Student: The target is a NUDIX domain-containing protein from Bdellovibrionales: MKSKDKYRRGVCGIFLAQDGLVLLGERQGQAGQWQFPQGGMEDGETIVEALHREMDEEVGIRKITILRQTEEWIAYNFPEGLFKKTHFIGQQHIYFVLDGSKIVAESIKERDEFARFAWFTPQQAYDRIVHWKKAAYLEALGLLGFPIKA

The starting nanobody, numbered sequentially, is: QVQLVETGGGLVQAGGSLRLSCAASGRTISDLIMAWFRQAPGTEREFVALIFLDGFTFYADSVKGRFVISRDNDKNMAYLQMNSLKSEDTAIYYCGAVDVERLRGLINRGDNYYWGQGTQVTVSS

This is the structural model for those sequences.
């Protein structure tokens, strides 16, 4: 298996409000753990097909308007022992900026992965993400033109 | 279906500038990602620059700071301003366009793009 094949391919959605805030979900059972909606690609999906499916599943949003995206995969490693049922050592995502101007975060129903949703600055998204994803968030947000300081 | 026609290529001395134009017809470009690729003899077509619907841009490292991609949706045009030209910039330059919803791979690979016929840029030393 090539080293690239050890990173599960997926998509990450950054819904952007007109005031520059981005949408985060609070993880189920982990109060205070906020992240962008994300998910893995399934066999036979294109990247954009995976994006549509994952945003419907994770956020309940069927109408996706893609504003911009990263041009390459951005990877992070799993912490040891956290994902013992997979041969993957981490994930790699294409990050998408999506139109979030019509989203009412408080109206998004509880999902399997996320208990609730709220708006944050891009800096807060970086500050709040779990430590082993921080380098990936810094790279993705920087490439997409968000003002972030490490 | 969109048709793309490049103009503005030619011969230029190293250090000089050229502006490439891409005229689109058959469809407005307002909902398309516009891009420039290039191909030198004996090489694969390579990514140069792209511009998203919201005006955000990416550039290949080899041209960053020297080239500027832009779009004018009202005129259905995309442009590539090429400054500080080098001999290694000599290539056929292709205008490309893609509907993001039809993208089949990484955006800088050019899969499922509409393409123009290309315009030659030659940089003499």
């Amino acid at each position: 298996m090539k080293s690239k094949d050890k990173y599960r391919r997926g998509v990450c959605g950054i819904f952007l409000a007109q005031d520059g805030l981005v949408l985060l979900g609070e993880r189920q059972g982990q109060a205070g753990q906020w992240q962008f909606p994300q998910g893995g690609m399934e066999d036979g999906e294109t990247i954009v097909e995976a994006l549509h499916r994952e945003m419907d599943e994770e956020v309940g949003i069927r109408k996706i308007t893609i504003l911009r995206q990263t041009e390459e995969w951005i990877a992070y490693n799993f912490p040891e022992g956290l994902f013992k049922k997979t041969h993957f050592i981490g994930q790699q995502h294409i990050y998408f900026v999506l139109d979030g101007s019509k989203i009412v975060a408080e109206s998004i129903k509880e999902r399997d992965e996320f208990a609730r949703f709220a708006w944050f600055t891009p800096q807060q998204a970086y500050d709040r993400i779990v430590h082993w994803k921080k380098a990936a968030y810094l790279e993705a947000l920087g490439l997409l033109g968000f003002p972030i300081k490490a | 279906q969109v048709q793309l026609v490049e103009t503005g290529g030619g011969l230029v001395q190293a250090g000089g500038s050229l502006r490439l134009s891409c005229a689109a017809s058959g469809r407005t470009i307002s909902d398309l990602i516009m891009a420039w690729f290039r191909q030198a003899p004996g090489t694969e077509r390579e990514f140069v620059a792209l511009i998203f619907l919201d005006g955000f841009t990416f550039y290949a490292d080899s041209v960053k700071g020297r080239f500027v991609i832009s779009r004018d949706n009202d005129k259905n045009m995309a442009y590539l301003q090429m400054n500080s030209l080098k001999s290694e910039d000599t290539a056929i330059y292709y205008c490309g366009a893609v509907d993001v919803e039809r993208l089949r791979g990484l955006i800088n690979r050019g899969d499922n793009y509409y393409w123009g016929q290309g315009t030659q840029v030659t940089v003499s030393s």

Tutor: Every structure and binding change here comes from a model's prediction of the interface, not from measurement.

Student: The binder's L106, in CDR3, rests against the target's W73 and I94. Does L106G make a better binder?

Tutor: No, a far worse one is predicted, with no reliable placement on the target. Glycine probably leaves that hydrophobic patch uncovered.

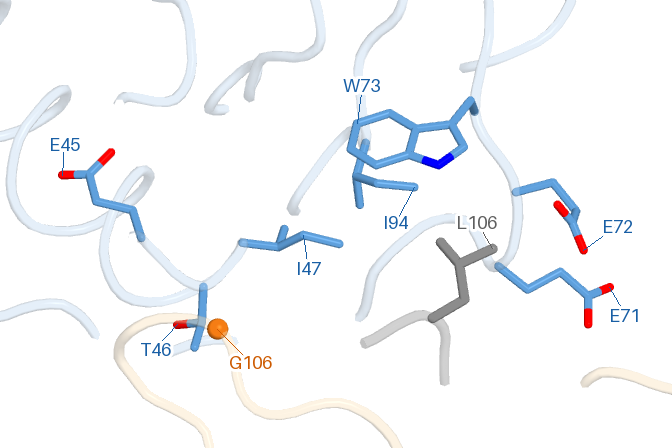
L106G near target W73 and I94, with the old side chain gray, the new residue orange and target residues blue. In every panel, a dashed line is a polar contact in that particular model; the text counts only contacts that most of the models share.

Student: In CDR2, L53 grazes target L67, while D54 contacts L67 and forms a salt bridge with target R68. Is L53V+D54S a weaker or stronger partner?

Tutor: Much weaker, the model suggests, and it finds no convincing complex. Losing the salt bridge is a plausible cause, though either swap could contribute.

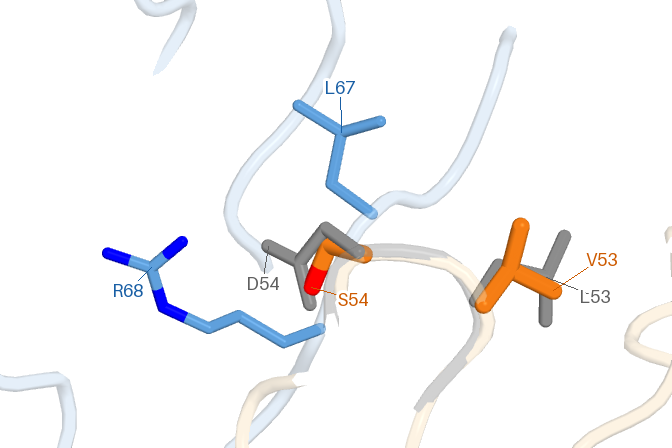
L53V+D54S beside target L67 and R68.

Student: Binder F52, also in CDR2, lies against target R68 and Q69. Does F52W bind more tightly than the starting design?

Tutor: No, far less tightly in the prediction, with no settled pose. The larger indole may not fit against that strand.

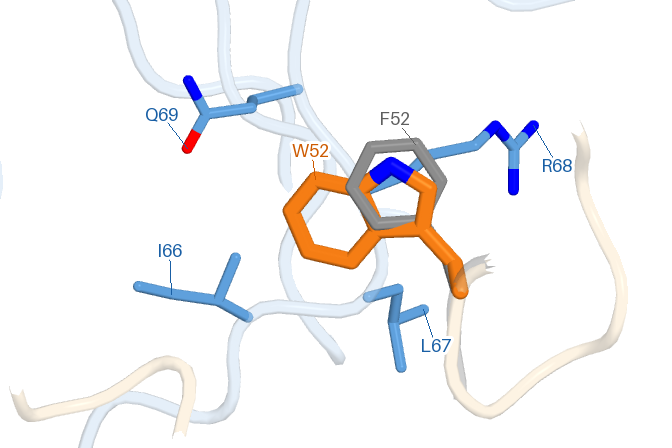
F52W with target residues I66 through Q69.

Student: CDR2's F58 covers target T70 and E71. Does F58L improve the binder?

Tutor: No, it is predicted to be much worse and cannot be placed confidently. Leucine may lack the reach to span this loop.

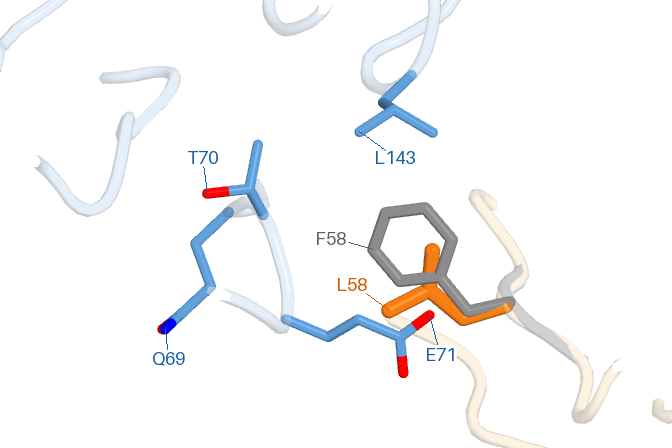
F58L near target T70, E71 and L143.

Student: I33, in CDR1, makes no lasting target contact. Is I33S weaker or stronger?

Tutor: Stronger, by the prediction, so it becomes the current lead. Serine makes no steady contact either, leaving the gain unexplained.

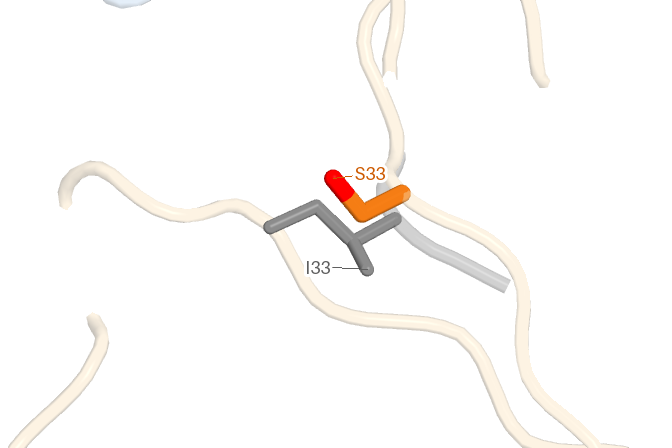
I33S, with no target residue near enough to draw.

Student: In this lead, CDR3's R109 forms a salt bridge with target E72. Does R109Q bind more tightly?

Tutor: No, modelled binding is far looser. Glutamine keeps no steady contact, the binder shifts, and its N108 loses a hydrogen bond to E72. The charge pair may help position the loop.

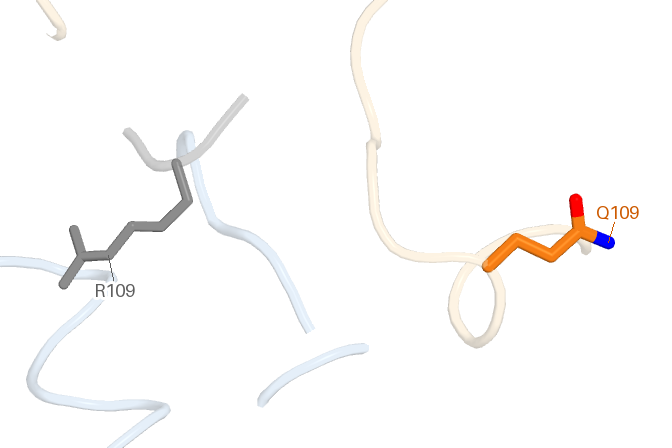
R109Q, with no target residue within drawing range.

Student: CDR2's F56 sits against target R68, L144 and G145, while CDR3's D111 has no regular partner. Does F56I+D111L make a better binder?

Tutor: No, a far worse one in the model, without a dependable pose. Isoleucine may poorly replace the flat ring, but its effect cannot be separated from that of D111L.

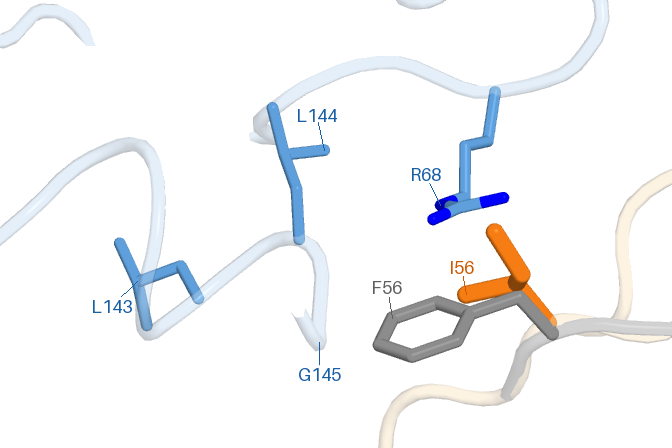
F56I near target R68, L144 and G145.

Student: Back at binder L106, against target W73 and I94, is L106Y weaker or stronger?

Tutor: Much weaker is the prediction, and no clear binding mode emerges. Tyrosine is probably too bulky or polar for this spot.

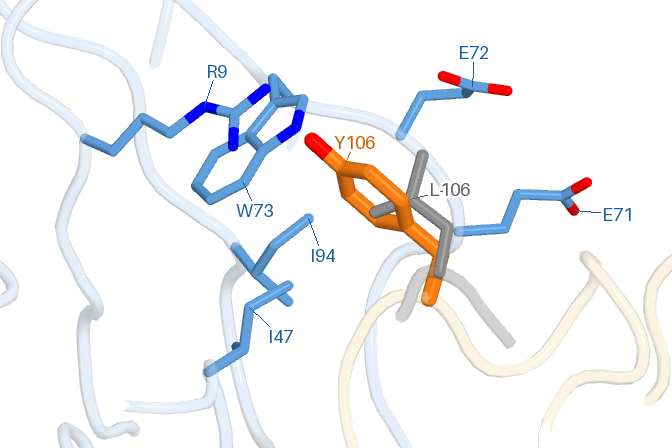
L106Y among target I47, W73 and I94.

Student: L106I offers those same target residues an isomer of leucine. Does it bind more tightly than the current lead?

Tutor: No, far less tightly as computed, again with no trustworthy placement. Isoleucine branches closer to the backbone. Together with glycine and tyrosine, it suggests the site needs leucine's particular shape.

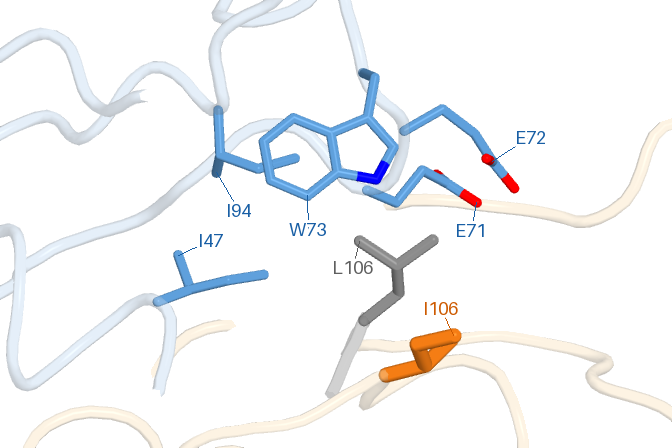
L106I beside target W73 and I94.

Student: In the current lead, binder F58 touches target T70, E71 and L143. Does F58R make a better binder?

Tutor: Yes, it is predicted to, and it joins I33S in the lead. Arginine lies along E71 and forms a salt bridge with it. Unlike leucine, it offers both reach and a complementary charge, which probably explains the difference.

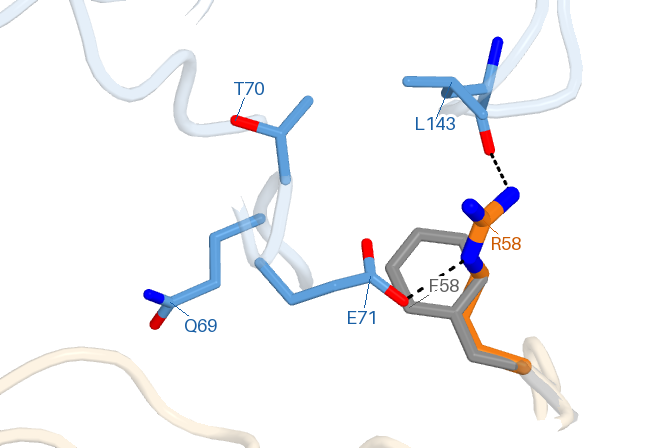
F58R with target Q69, T70, E71 and L143.

Student: Binder L53 brushes target I66 and L67, and CDR3's L103 skims target T46, V48 and Q69. Is L53Q+L103A weaker or stronger?

Tutor: Stronger, the model indicates, so both swaps carry forward. Q53 hydrogen-bonds to I66's backbone, rests on L67 and pairs with it backbone to backbone. A103 only grazes T46, and binder D54 gains packing against target R68. Glutamine plausibly suits the exposed backbone there, though neither swap is tested alone.

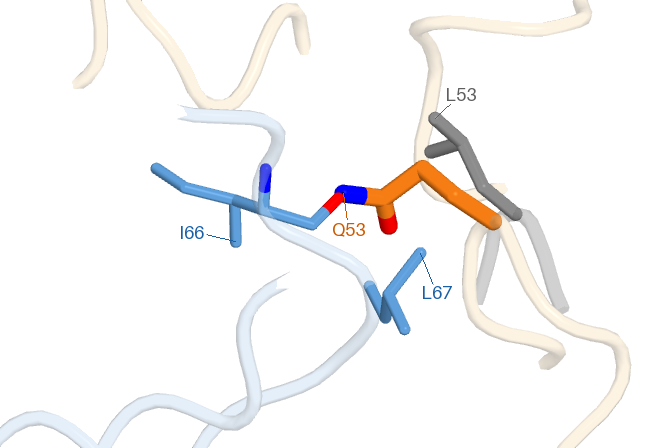
L53Q beside target I66 and L67.

Student: CDR2's L50 lightly touches target E71, and CDR3's E101 hydrogen-bonds to target H52. Does L50N+E101I bind more tightly than the new lead?

Tutor: No, predicted binding is far weaker. N50 still skims E71, while I101 trades the H52 bond for contact with target V48 and a backbone hydrogen bond to target T46. The binder shifts, and its F52, Q53 and F56 each lose a contact, although others form. The H52 bond may anchor the pose, but L50N could share the blame.

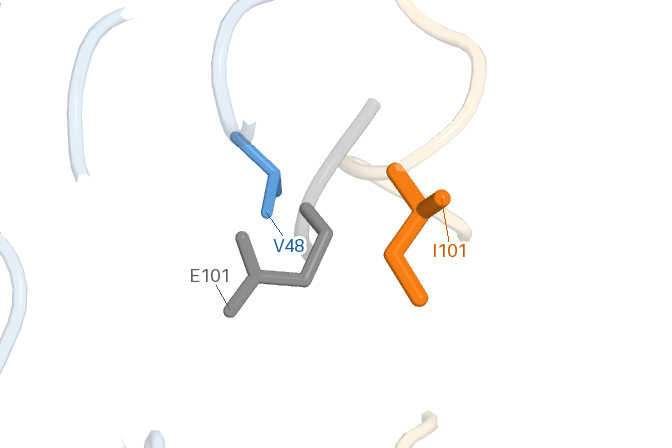
E101I next to target V48.

Student: Binder F52 still leans on target R68 and Q69. Does F52H make a better binder?

Tutor: No, a much worse one is expected, with no credible pose. The smaller, more polar ring probably cannot reproduce phenylalanine's packing.

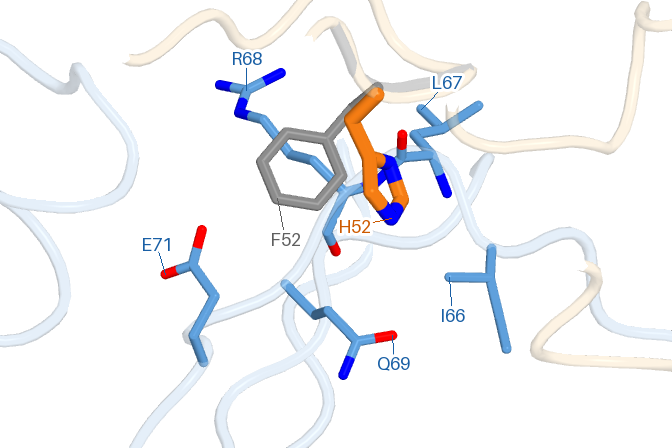
F52H near target R68, Q69 and E71.

Student: CDR3's I107 nestles against target Q69 and E71. Is I107R a weaker or stronger partner?

Tutor: Far weaker, according to the prediction. Arginine finds no lasting partner, and the binder slides, gaining some contacts but losing others at its F52, Q53 and F56. Despite the nearby acidic E71, this position seems to need compact packing more than charge.

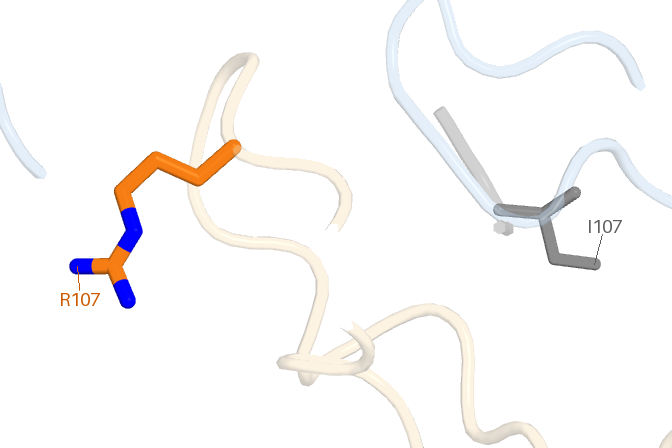
I107R, with no target residue close enough to show.

Student: Binder Q53 hydrogen-bonds to the backbone of target I66 and L67. Does Q53F bind more tightly?

Tutor: No, far less tightly in the model, which cannot dock it convincingly. Phenylalanine lacks the hydrogen-bonding amide and may crowd the strand.

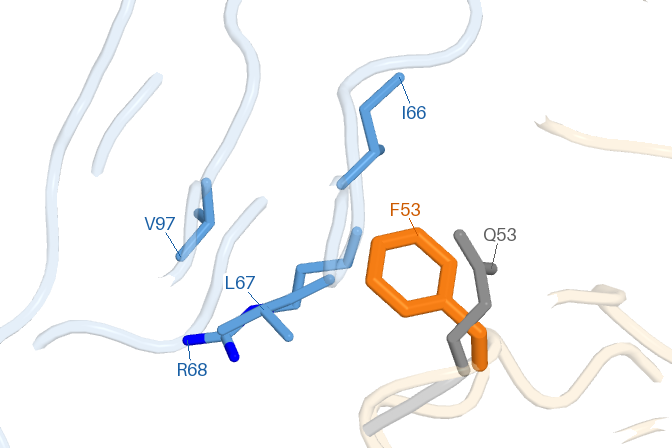
Q53F near target I66, L67, R68 and V97.

Student: Binder F56 meets target R68, L144 and G145. Does F56Y improve the design?

Tutor: No, it is predicted to be worse. Tyrosine keeps R68 and G145 and hydrogen-bonds to G145's backbone, but the pose moves and the L144 packing disappears. The new bond apparently does not repay that hydrophobic loss.

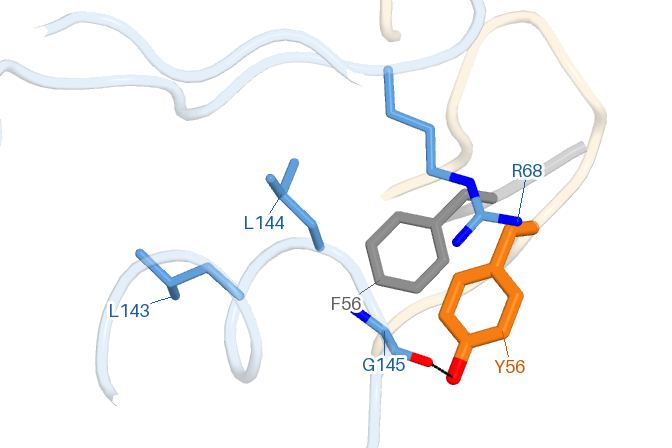
F56Y with target R68, L143, L144 and G145.

Student: What about adding a hydroxyl to binder F52, on target R68 and Q69? Is F52Y weaker or stronger?

Tutor: Weaker, as modelled. Tyrosine keeps both contacts and hydrogen-bonds to target E71 and Q69's backbone. However, binder R58 moves its salt bridge from E71 to target E72 and loses its bond to target L143, while binder Q53 loses its bond to target I66. The hydroxyl may compete with R58 for E71.

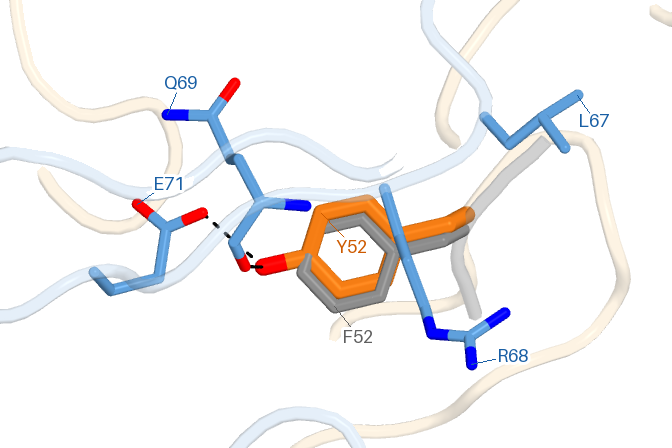
F52Y beside target R68, Q69 and E71.

Student: In the current lead, CDR3's N108 only brushes target E71. Does N108R bind more tightly?

Tutor: No, computed binding is much looser. Arginine holds no steady contact, and the interface rearranges much as with I107R. The long side chain may disturb how the loop sits.

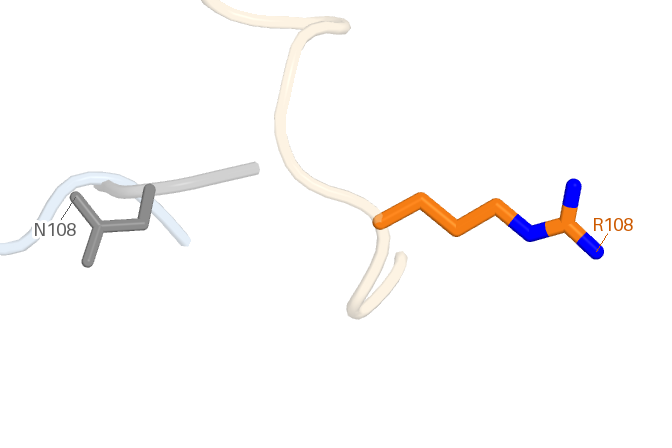
N108R, with no target residue near enough to appear.

Student: Which design comes out best overall?

Tutor: The one carrying I33S+L53Q+F58R+L103A, which has a confidently modelled interface and is predicted to bind far better than the start: QVQLVETGGGLVQAGGSLRLSCAASGRTISDLSMAWFRQAPGTEREFVALIFQDGFTRYADSVKGRFVISRDNDKNMAYLQMNSLKSEDTAIYYCGAVDVERARGLINRGDNYYWGQGTQVTVSS

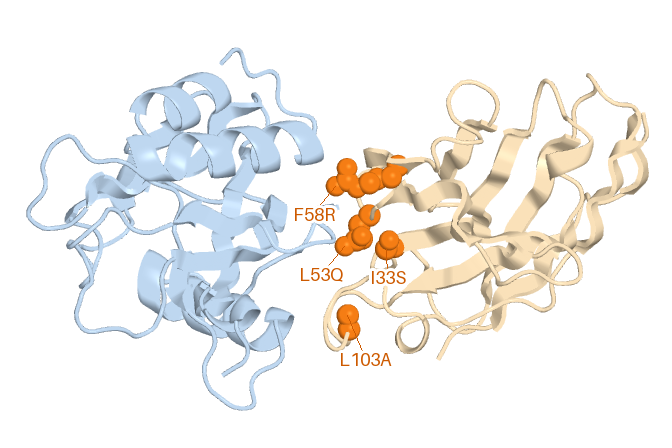
The whole final complex, with the target pale blue, the binder pale orange and side chains that differ from the start as orange spheres.

Student: So what does this target want from a binder?

Tutor: The predictions favor closely fitted hydrophobic side chains in CDR2 and CDR3, flanked by specific polar partners.

In CDR2, that means phenylalanine at 52 against target R68 and Q69, and at 56 against target R68, L144 and G145. Glutamine at 53 bonds to the target backbone, aspartate at 54 pairs with R68, and arginine at 58 pairs with target E71 while reaching the backbone of target Q69 and L143.

In CDR3, they favor leucine at 106 on target W73 and I94, and isoleucine at 107 on Q69 and E71. The best design also keeps binder V100 on target I66, binder E101 bonded to target H52, and arginine at 109. Serine at binder position 33 helps for no evident reason.

They argue against reshaping binder L106, altering the rings at 52 and 56, putting phenylalanine at 53 or leucine at 58, and adding arginine at 107 or 108 merely because the target has acidic residues nearby.